# Editing a minibinder against an AsnC/Lrp ligand-binding domain

The target is a Sphingomonadales protein containing the ligand-binding domain of the AsnC/Lrp family of transcription regulators.

Target sequence: MYRLFILAKCDLGYAEEVGEKVSELEDVSEVYSVTGEYDLLIKVNFDDLQSISDFVQDRLHRVPHLKETQTMMSFRVYGEDIGDFVN

Starting binder sequence: DPEDSEEPKEYQERIKELQKMIQRILDQWDEMGRDGGDSDDVDELRKRLNEEFEELFEELERVYEEFREFILEIKSQ

Folding the sequences together gives this model.
Amino acid sequence: MYRLFILAKCDLGYAEEVGEKVSELEDVSEVYSVTGEYDLLIKVNFDDLQSISDFVQDRLHRVPHLKETQTMMSFRVYGEDIGDFVN
Amino acid sequence: DPEDSEEPKEYQERIKELQKMIQRILDQWDEMGRDGGDSDDVDELRKRLNEEFEELFEELERVYEEFREFILEIKSQ
């Protein structure tokens, strides 16, 4: 499984609408409203690398008012004991 | 000694470069396809970019893991 994180900048005043629309897309697990240069942080999960191109080309670019994105690749996760308590 | 040979900055710069190359492909994917789904040239470009993306992603993973292993080795001394 591949985890990617996409920072998205939206048209002024549209971050809520974009966040809601993106959260409905398949492969999107979480969408966060964030501060800084970007408006949203989008967490996506894929089973293979081909699915990433399909997501970007066929789904993400169709979201109105979504402008600039920056994508971060993730290779390791820490604290994967989900549902367990603090170490 | 192999442990004396590499600077961490070289790994960091390679990772940054690979990330930039991948981001350019992602940007091209985002720009493509609104008009171009029927053209042989666009289909061929898409295929080449998909192959390049996979190669770069795998290389980035390799370099990332090599850097991590390098740091763990020098700290184990």

The site on the target spans a helical stretch from Leu49 to His61, a strand from Lys67 to Met73, and a loop carrying Phe75 and Arg76. The 77-residue minibinder lays two helices across this surface. All structures and binding outcomes here are computed predictions, and none has been measured. Each mutant is made from, and compared with, the best design so far.

## 1. L26R

Leu26, on the binder's first helix, rests against target Thr71. Predicted affinity for the L26R mutant goes down, and leucine stays. No reliable pose emerges, so the new contacts are unknown, but a long, charged side chain may be hard to bury against the strand.

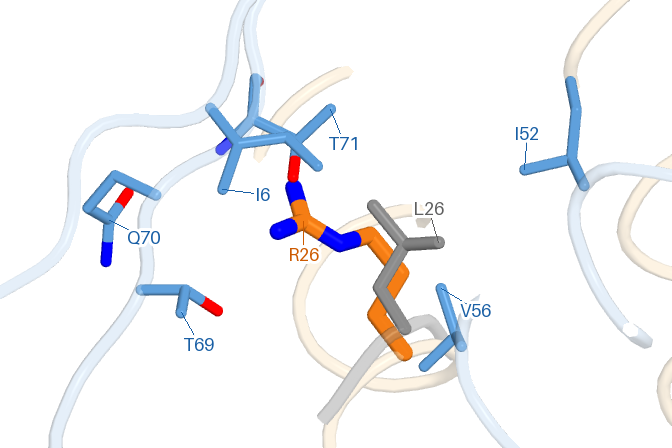
L26R is overlaid on the earlier pose near target Ile52, Val56 and Thr71, with the old side chain gray, the new one orange and target residues blue. In every panel, a dashed line is a polar contact in that particular model; only those that persist from model to model count as bonds in the text.

## 2. L26R and D27R

This mutant pairs the same edit with a change at binder Asp27, which only grazes target Thr69. Its interface is predicted to bind worse, and neither edit is kept. The placement is again uncertain. Reversing the neighbouring charge evidently does not make up for arginine at position 26.

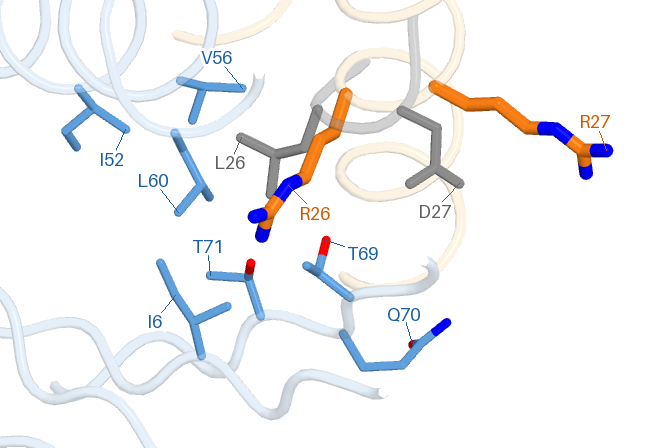
L26R and D27R are overlaid on the earlier pose near target Thr69, Gln70 and Thr71.

## 3. F57Y and R68K

On the binder's second helix, Phe57 touches target Tyr2, Leu49, Met73 and Phe75, while Arg68 lies against target Arg76. Versus the best design so far, this mutant is probably the stronger binder in the model, so both edits carry forward.

Tyr57 keeps those partners except Leu49, and Lys68 makes no lasting contact. The pose shifts: binder Gln19 reaches target Phe75, binder Leu26 reaches target Met72, and binder Asp30 hydrogen-bonds to target Thr69, while some other first-helix contacts lapse. Relief of repulsion between the arginines could contribute, though the edits' effects cannot be separated.

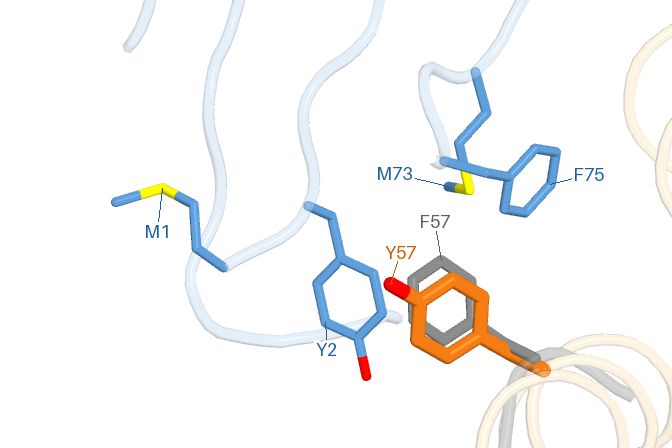
F57Y is shown near target Tyr2, Met73 and Phe75, with the old binder overlaid on the new pose.

## 4. W29F and I71R

Binder Trp29 sits on Ile52 and Ser53 of the target helix, while binder Ile71 has no regular partner. With W29F and I71R, the model suggests the binder may well hold the target more tightly. Both edits are kept.

Phe29 adds target Val56, and binder Phe53 and Tyr57 gain target Ile52 and Leu49, respectively. Arg71 remains off the interface. The smaller ring plausibly lets the helices settle together, although an indirect effect of Arg71 is possible.

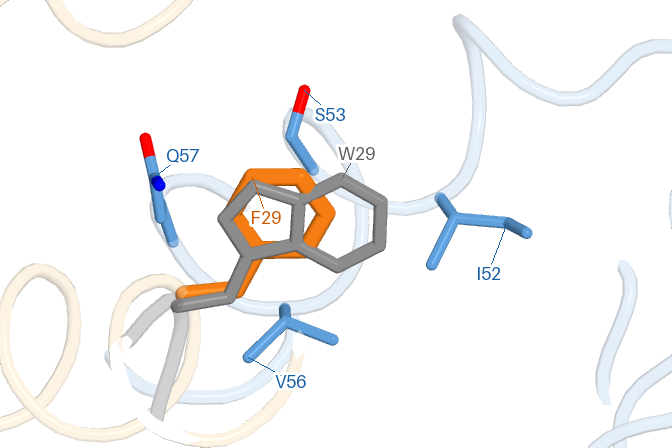
W29F is shown against target Ile52, Ser53, Val56 and Gln57.

## 5. F53L

Binder Phe53 contacts a hydrophobic patch formed by target Leu49, Ile52 and Met73. If F53L is applied, binding is expected to go up, and the edit is adopted.

Leu53 touches only Leu49, but hydrogen bonds appear from the backbone of binder Phe29 to target Gln57, and from binder Arg46 to target Ser53. Less bulk may let the surrounding interface fit better, even though the edited residue itself touches less.

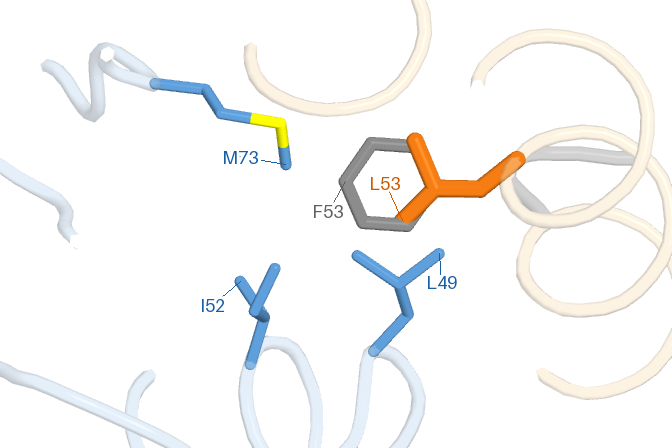
F53L is shown beside target Leu49, Ile52 and Met73.

## 6. I22V and L26H

Binder Ile22 leans on target Phe75, and binder Leu26 now lies along target Thr71, Met72 and Met73. With I22V and L26H, predicted binding is far down, and both are discarded.

The model cannot place this mutant with confidence. Histidine, like arginine, may be too polar for position 26, but shortening residue 22 could also cost packing.

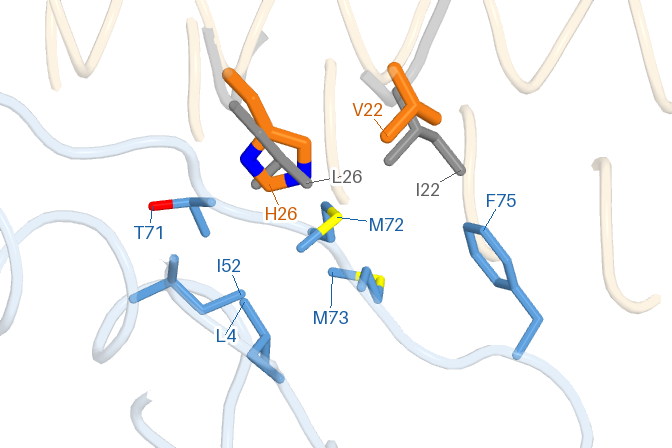
I22V and L26H are overlaid on the earlier pose near target Thr71, Met72, Met73 and Phe75.

## 7. N50H and K75R

Binder Asn50 touches target Gln50 and hydrogen-bonds to target Ser53, while binder Lys75 has no stable contact. Predicted affinity for this mutant goes down, so neither edit stays.

His50 meets target Leu49 and Gln50 and bonds to the latter's backbone, giving up Ser53. Binder Arg75 just brushes target Asn87. The compact amide may suit this spot better than a ring does.

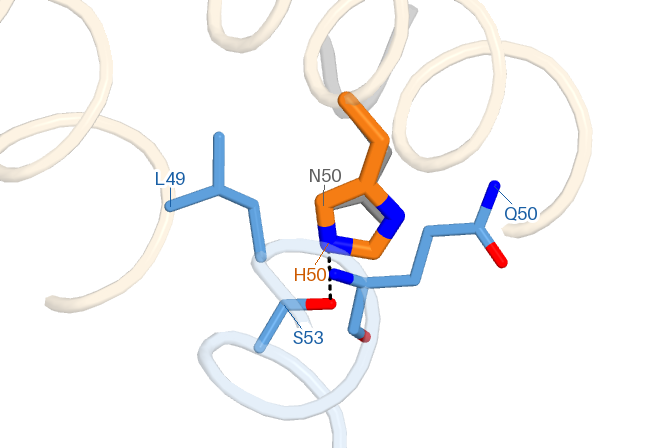
N50H is shown beside target Leu49, Gln50 and Ser53.

## 8. Q23L and L53R

Binder Gln23 hydrogen-bonds to the backbone of target Thr71, and binder Leu53 rests on target Leu49. For this mutant, the modelled interface binds far worse, and both edits are dropped.

There is no dependable pose to inspect. Either edit could be responsible: leucine's side chain cannot hydrogen-bond to the strand, and arginine brings charge to a hydrophobic patch.

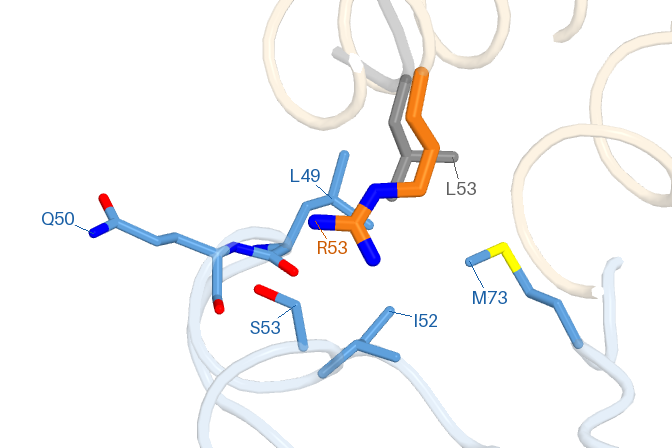
L53R is overlaid on the earlier pose near target Leu49, Ile52 and Met73.

## 9. D30T and R34L

Binder Asp30 lies along target Thr69 to Thr71, hydrogen-bonding to both threonines and the Thr71 backbone. Binder Arg34 touches target His61 and Glu68 and bonds to the backbone of target Lys67. Versus the best design so far, this mutant is predicted to be much the weaker binder, and it is set aside.

Thr30 only skims the target, and Leu34 retains just His61. The lost hydrogen bonds along the strand are a likely cause, and both edits remove some.

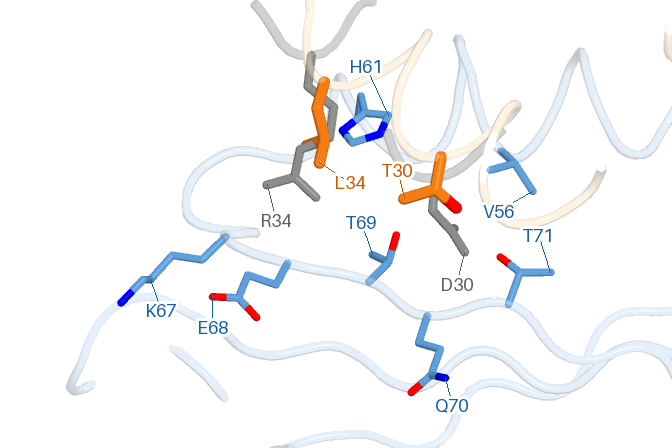
D30T and R34L are shown with target His61 and Lys67 through Thr71.

## 10. M32A and R46W

Binder Met32 touches target Gln57. Binder Arg46 hydrogen-bonds to target Ser53 and Gln57 and forms salt bridges with target Asp54 and Asp58. With M32A and R46W, the binder is expected to grip far less tightly, so neither is retained.

Ala32 loses contact. Trp46 lies against target Ser53, Val56 and Gln57 and still bonds to Gln57, but the salt bridges vanish. A bulky ring on this polar surface, the missing methionine, or both may explain the drop.

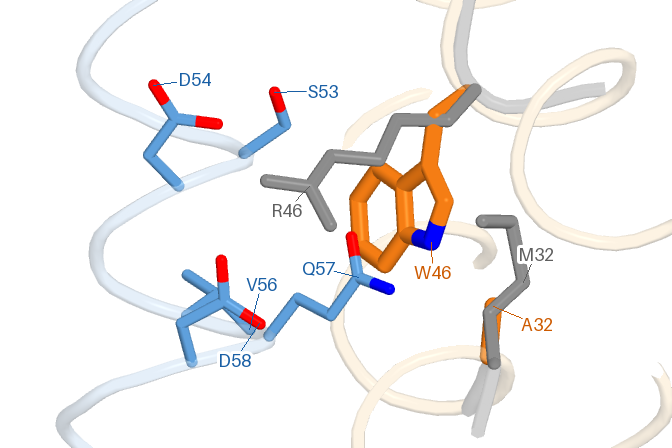
R46W and M32A are shown with target Ser53, Asp54, Gln57 and Asp58.

## 11. R46Q

Here binder Arg46, with its salt bridges to target Asp54 and Asp58, changes alone. If R46Q is applied, computed binding stays about flat, and arginine remains.

Gln46 hydrogen-bonds to target Ser53 and Asp54. The salt bridges thus seem replaceable, perhaps because water competes for exposed charges. Their loss alone is unlikely to explain the previous mutant.

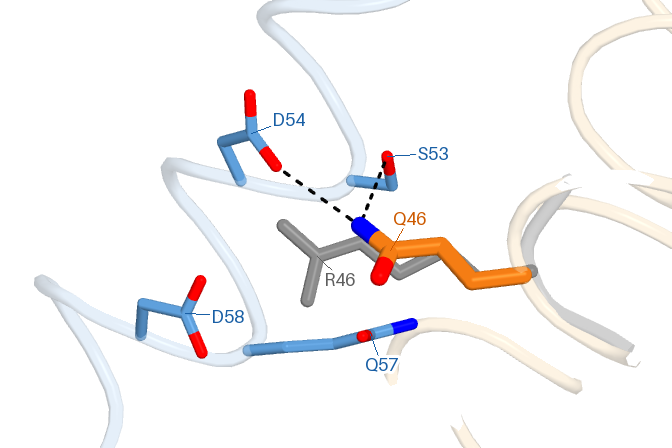
R46Q is shown beside target Ser53, Asp54, Gln57 and Asp58.

## 12. R34F and E61L

Binder Arg34 meets target His61, Lys67 and Glu68, while binder Glu61 forms a salt bridge with target Arg76. R34F and E61L leave predicted binding roughly level with the best design so far, which stands.

Phe34 spreads over target His61 and Leu66 through Thr69. Binder Leu61, Leu60 and Tyr64 all reach target Phe85. New packing may offset the lost polar interactions.

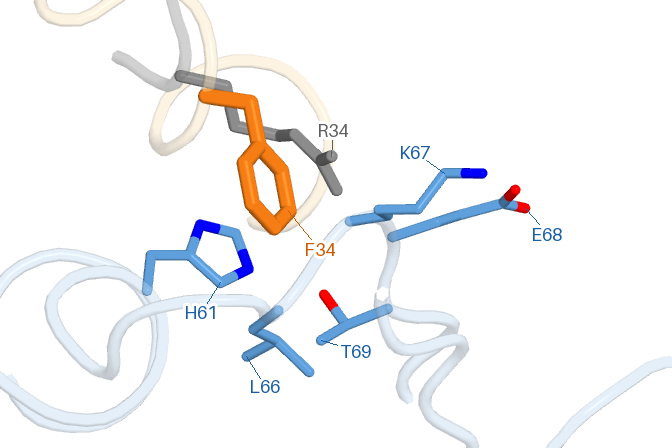
R34F is shown against target His61 and Leu66 through Thr69.

## 13. D30N and N50S

Binder Asp30 bonds to target Thr69 and Thr71, and binder Asn50 to target Ser53. Predicted affinity for this mutant falls sharply, and both edits are rejected.

No trustworthy pose results. Both replacements are polar, but one removes a charge and the other shortens the reach, so either might disrupt hydrogen bonding.

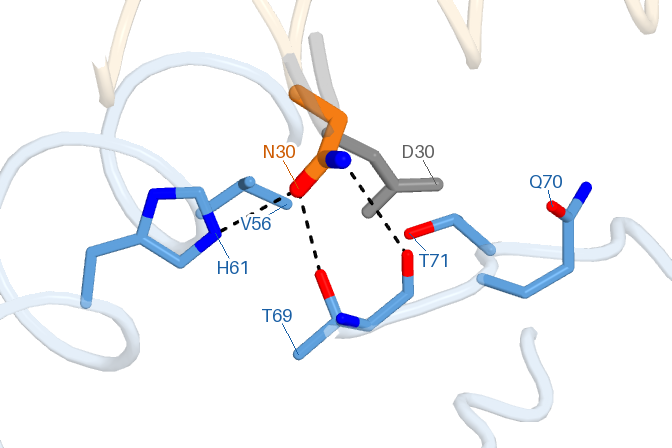
D30N is shown near target His61, Thr69 and Thr71.

## 14. F29I

Binder Phe29 covers target Ile52 and Ser53, and its backbone bonds to target Gln57. For F29I, the interface is predicted to bind worse, so phenylalanine stays.

Ile29 keeps the backbone bond but trades Ile52 for Val56 on the target, and binder Arg46 loses its hydrogen bond to target Ser53. A branched side chain probably fills this space less well than a flat phenyl ring.

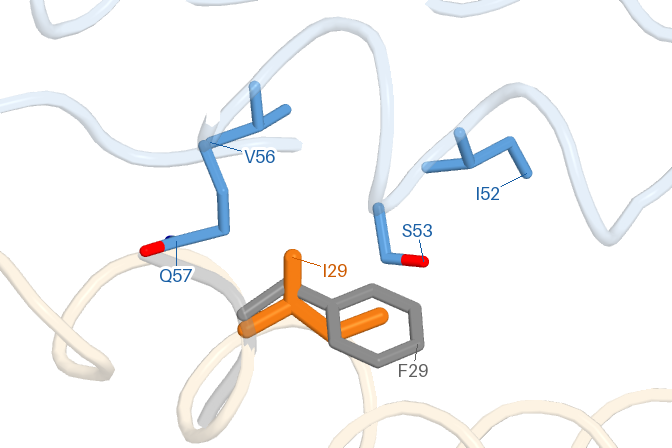
F29I is shown against target Ile52, Ser53, Val56 and Gln57.

## 15. Q19L and Y64A

Binder Gln19 touches target Phe75, and binder Tyr64 touches target Arg76. Versus the best design so far, this mutant is modelled as about an equally good binder, and it is not carried forward.

Leu19 still meets Phe75, and Ala64 contacts target Phe85. Although a few contacts elsewhere fade, neither original side chain appears essential.

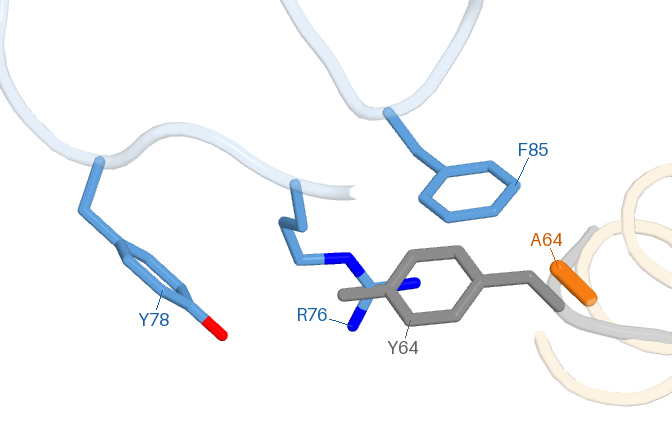
Y64A is shown near target Arg76, Tyr78 and Phe85.

## 16. D30N

Binder Asp30, which bonds to target Thr69, Thr71 and the Thr71 backbone, now changes alone. With D30N, the binder is predicted to hold the target far more weakly, and aspartate stays.

Asn30 bonds to target His61 and Thr69, including the Thr69 backbone, but loses Thr71. Asparagine is nearly the same size, yet it is neutral and replaces an accepting oxygen with a donating amide nitrogen. The strand likely needs the carboxylate's arrangement of acceptors. This edit could by itself account for mutant 13.

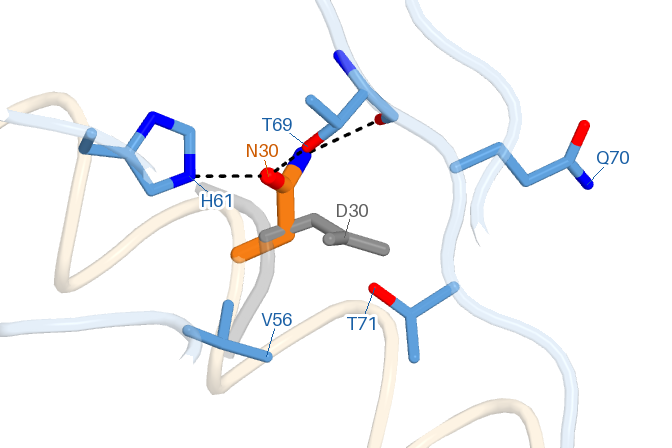
D30N is shown with target His61, Thr69, Gln70 and Thr71.

## 17. F29Q and D30T

Binder Phe29 faces target Ile52 and Ser53, while its neighbour Asp30 bonds to the target's strand threonines. If F29Q and D30T are applied, binding is expected to drop steeply. Neither is kept.

The model finds no convincing pose. Threonine lacks the carboxylate, as asparagine does, and polar glutamine probably replaces the ring's packing poorly.

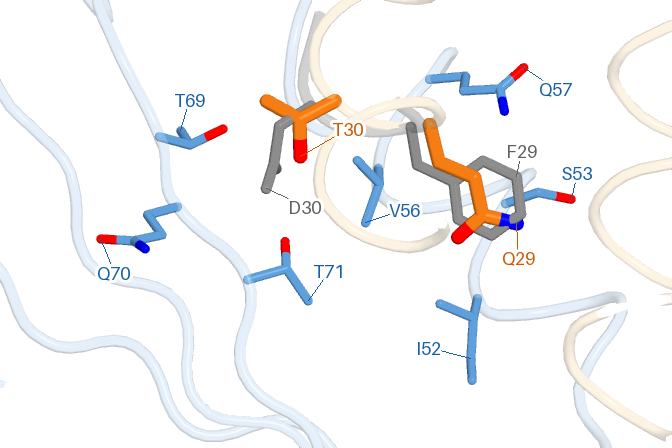
F29Q and D30T are overlaid on the earlier pose near target Ile52, Ser53, Thr69 and Thr71.

## 18. E31R and L60I

Binder Glu31 has no consistent partner, and binder Leu60 rests on target Phe75. With E31R and L60I, predicted binding is up, and both edits carry forward.

Arg31 also lacks a partner, and Ile60 still meets Phe75, now joined by binder Tyr64. The backbone bond from binder Phe29 to target Gln57 is lost. Better packing around Phe75 or the altered surface charge might help, but the contacts do not settle which.

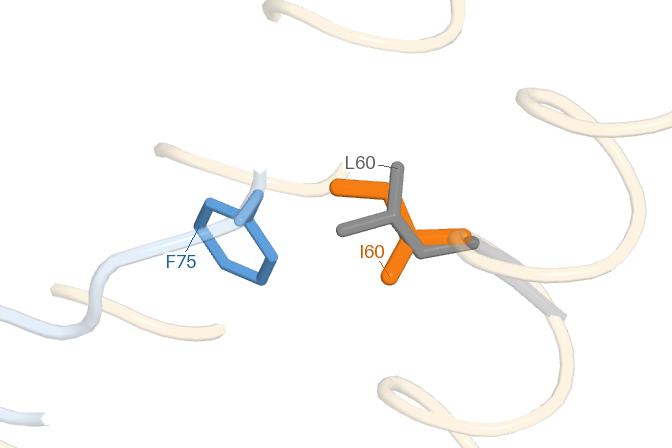
L60I is shown against target Phe75.

## 19. R34E and Y64I

Binder Arg34 now only brushes target His61, Lys67 and Glu68, while binder Tyr64 lies on target Phe75 and Arg76. Predicted affinity for this mutant goes down, and both edits are dropped.

Glu34 makes no lasting contact. Ile64 touches target Phe75 and Val77, and binder Glu61 loses its salt bridge to target Arg76. Since position 64 accepts alanine in mutant 15, repulsion between binder Glu34 and target Glu68 is a plausible cause, though isoleucine may also unsettle the loop contacts.

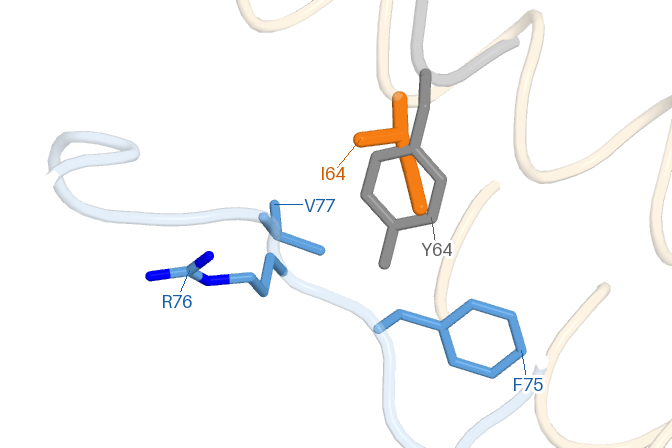
Y64I is shown beside target Phe75, Arg76 and Val77.

## What this target wants from a binder

The best design overall is mutant 18, predicted to bind far better than the start and with a confidently modelled interface. It carries W29F, E31R, F53L, F57Y, L60I, R68K and I71R.

Final binder sequence: DPEDSEEPKEYQERIKELQKMIQRILDQFDRMGRDGGDSDDVDELRKRLNEELEELYEEIERVYEEFKEFRLEIKSQ

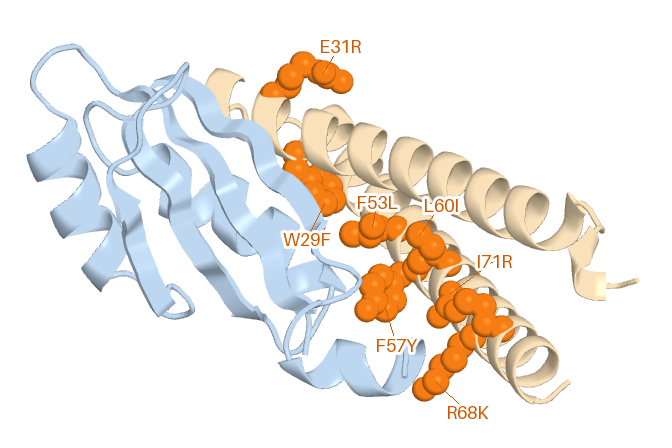
The final complex shows the target in pale blue and the binder in pale orange, with side chains that differ from the start as orange spheres.

Along the target's strand, the predictions favor aspartate at binder position 30, hydrogen-bonded to target Thr69 and Thr71. This is the clearest requirement, since even asparagine loses heavily. Nearby, they favor hydrophobic Leu26 on the binder, with Gln23 bonding to the strand's backbone.

Against the target's helix, they favor hydrophobic side chains of the appropriate shape: phenylalanine over isoleucine at binder position 29, and leucine over phenylalanine at 53. The adjoining polar surface suits hydrogen-bonding residues, with arginine or glutamine at binder position 46 and probably asparagine at 50.

Around target Phe75, the favored design packs Ile22, Tyr57, Ile60 and Tyr64, although paired edits leave their individual worth uncertain. Binder positions 19, 34, 61 and 64 tolerate some change.

The predictions argue against removing the carboxylate at binder position 30 or putting arginine at 26. More tentatively, they discourage polar or charged replacements at 26, 29 and 53, tryptophan at 46, and like charges facing target Arg76 or Glu68.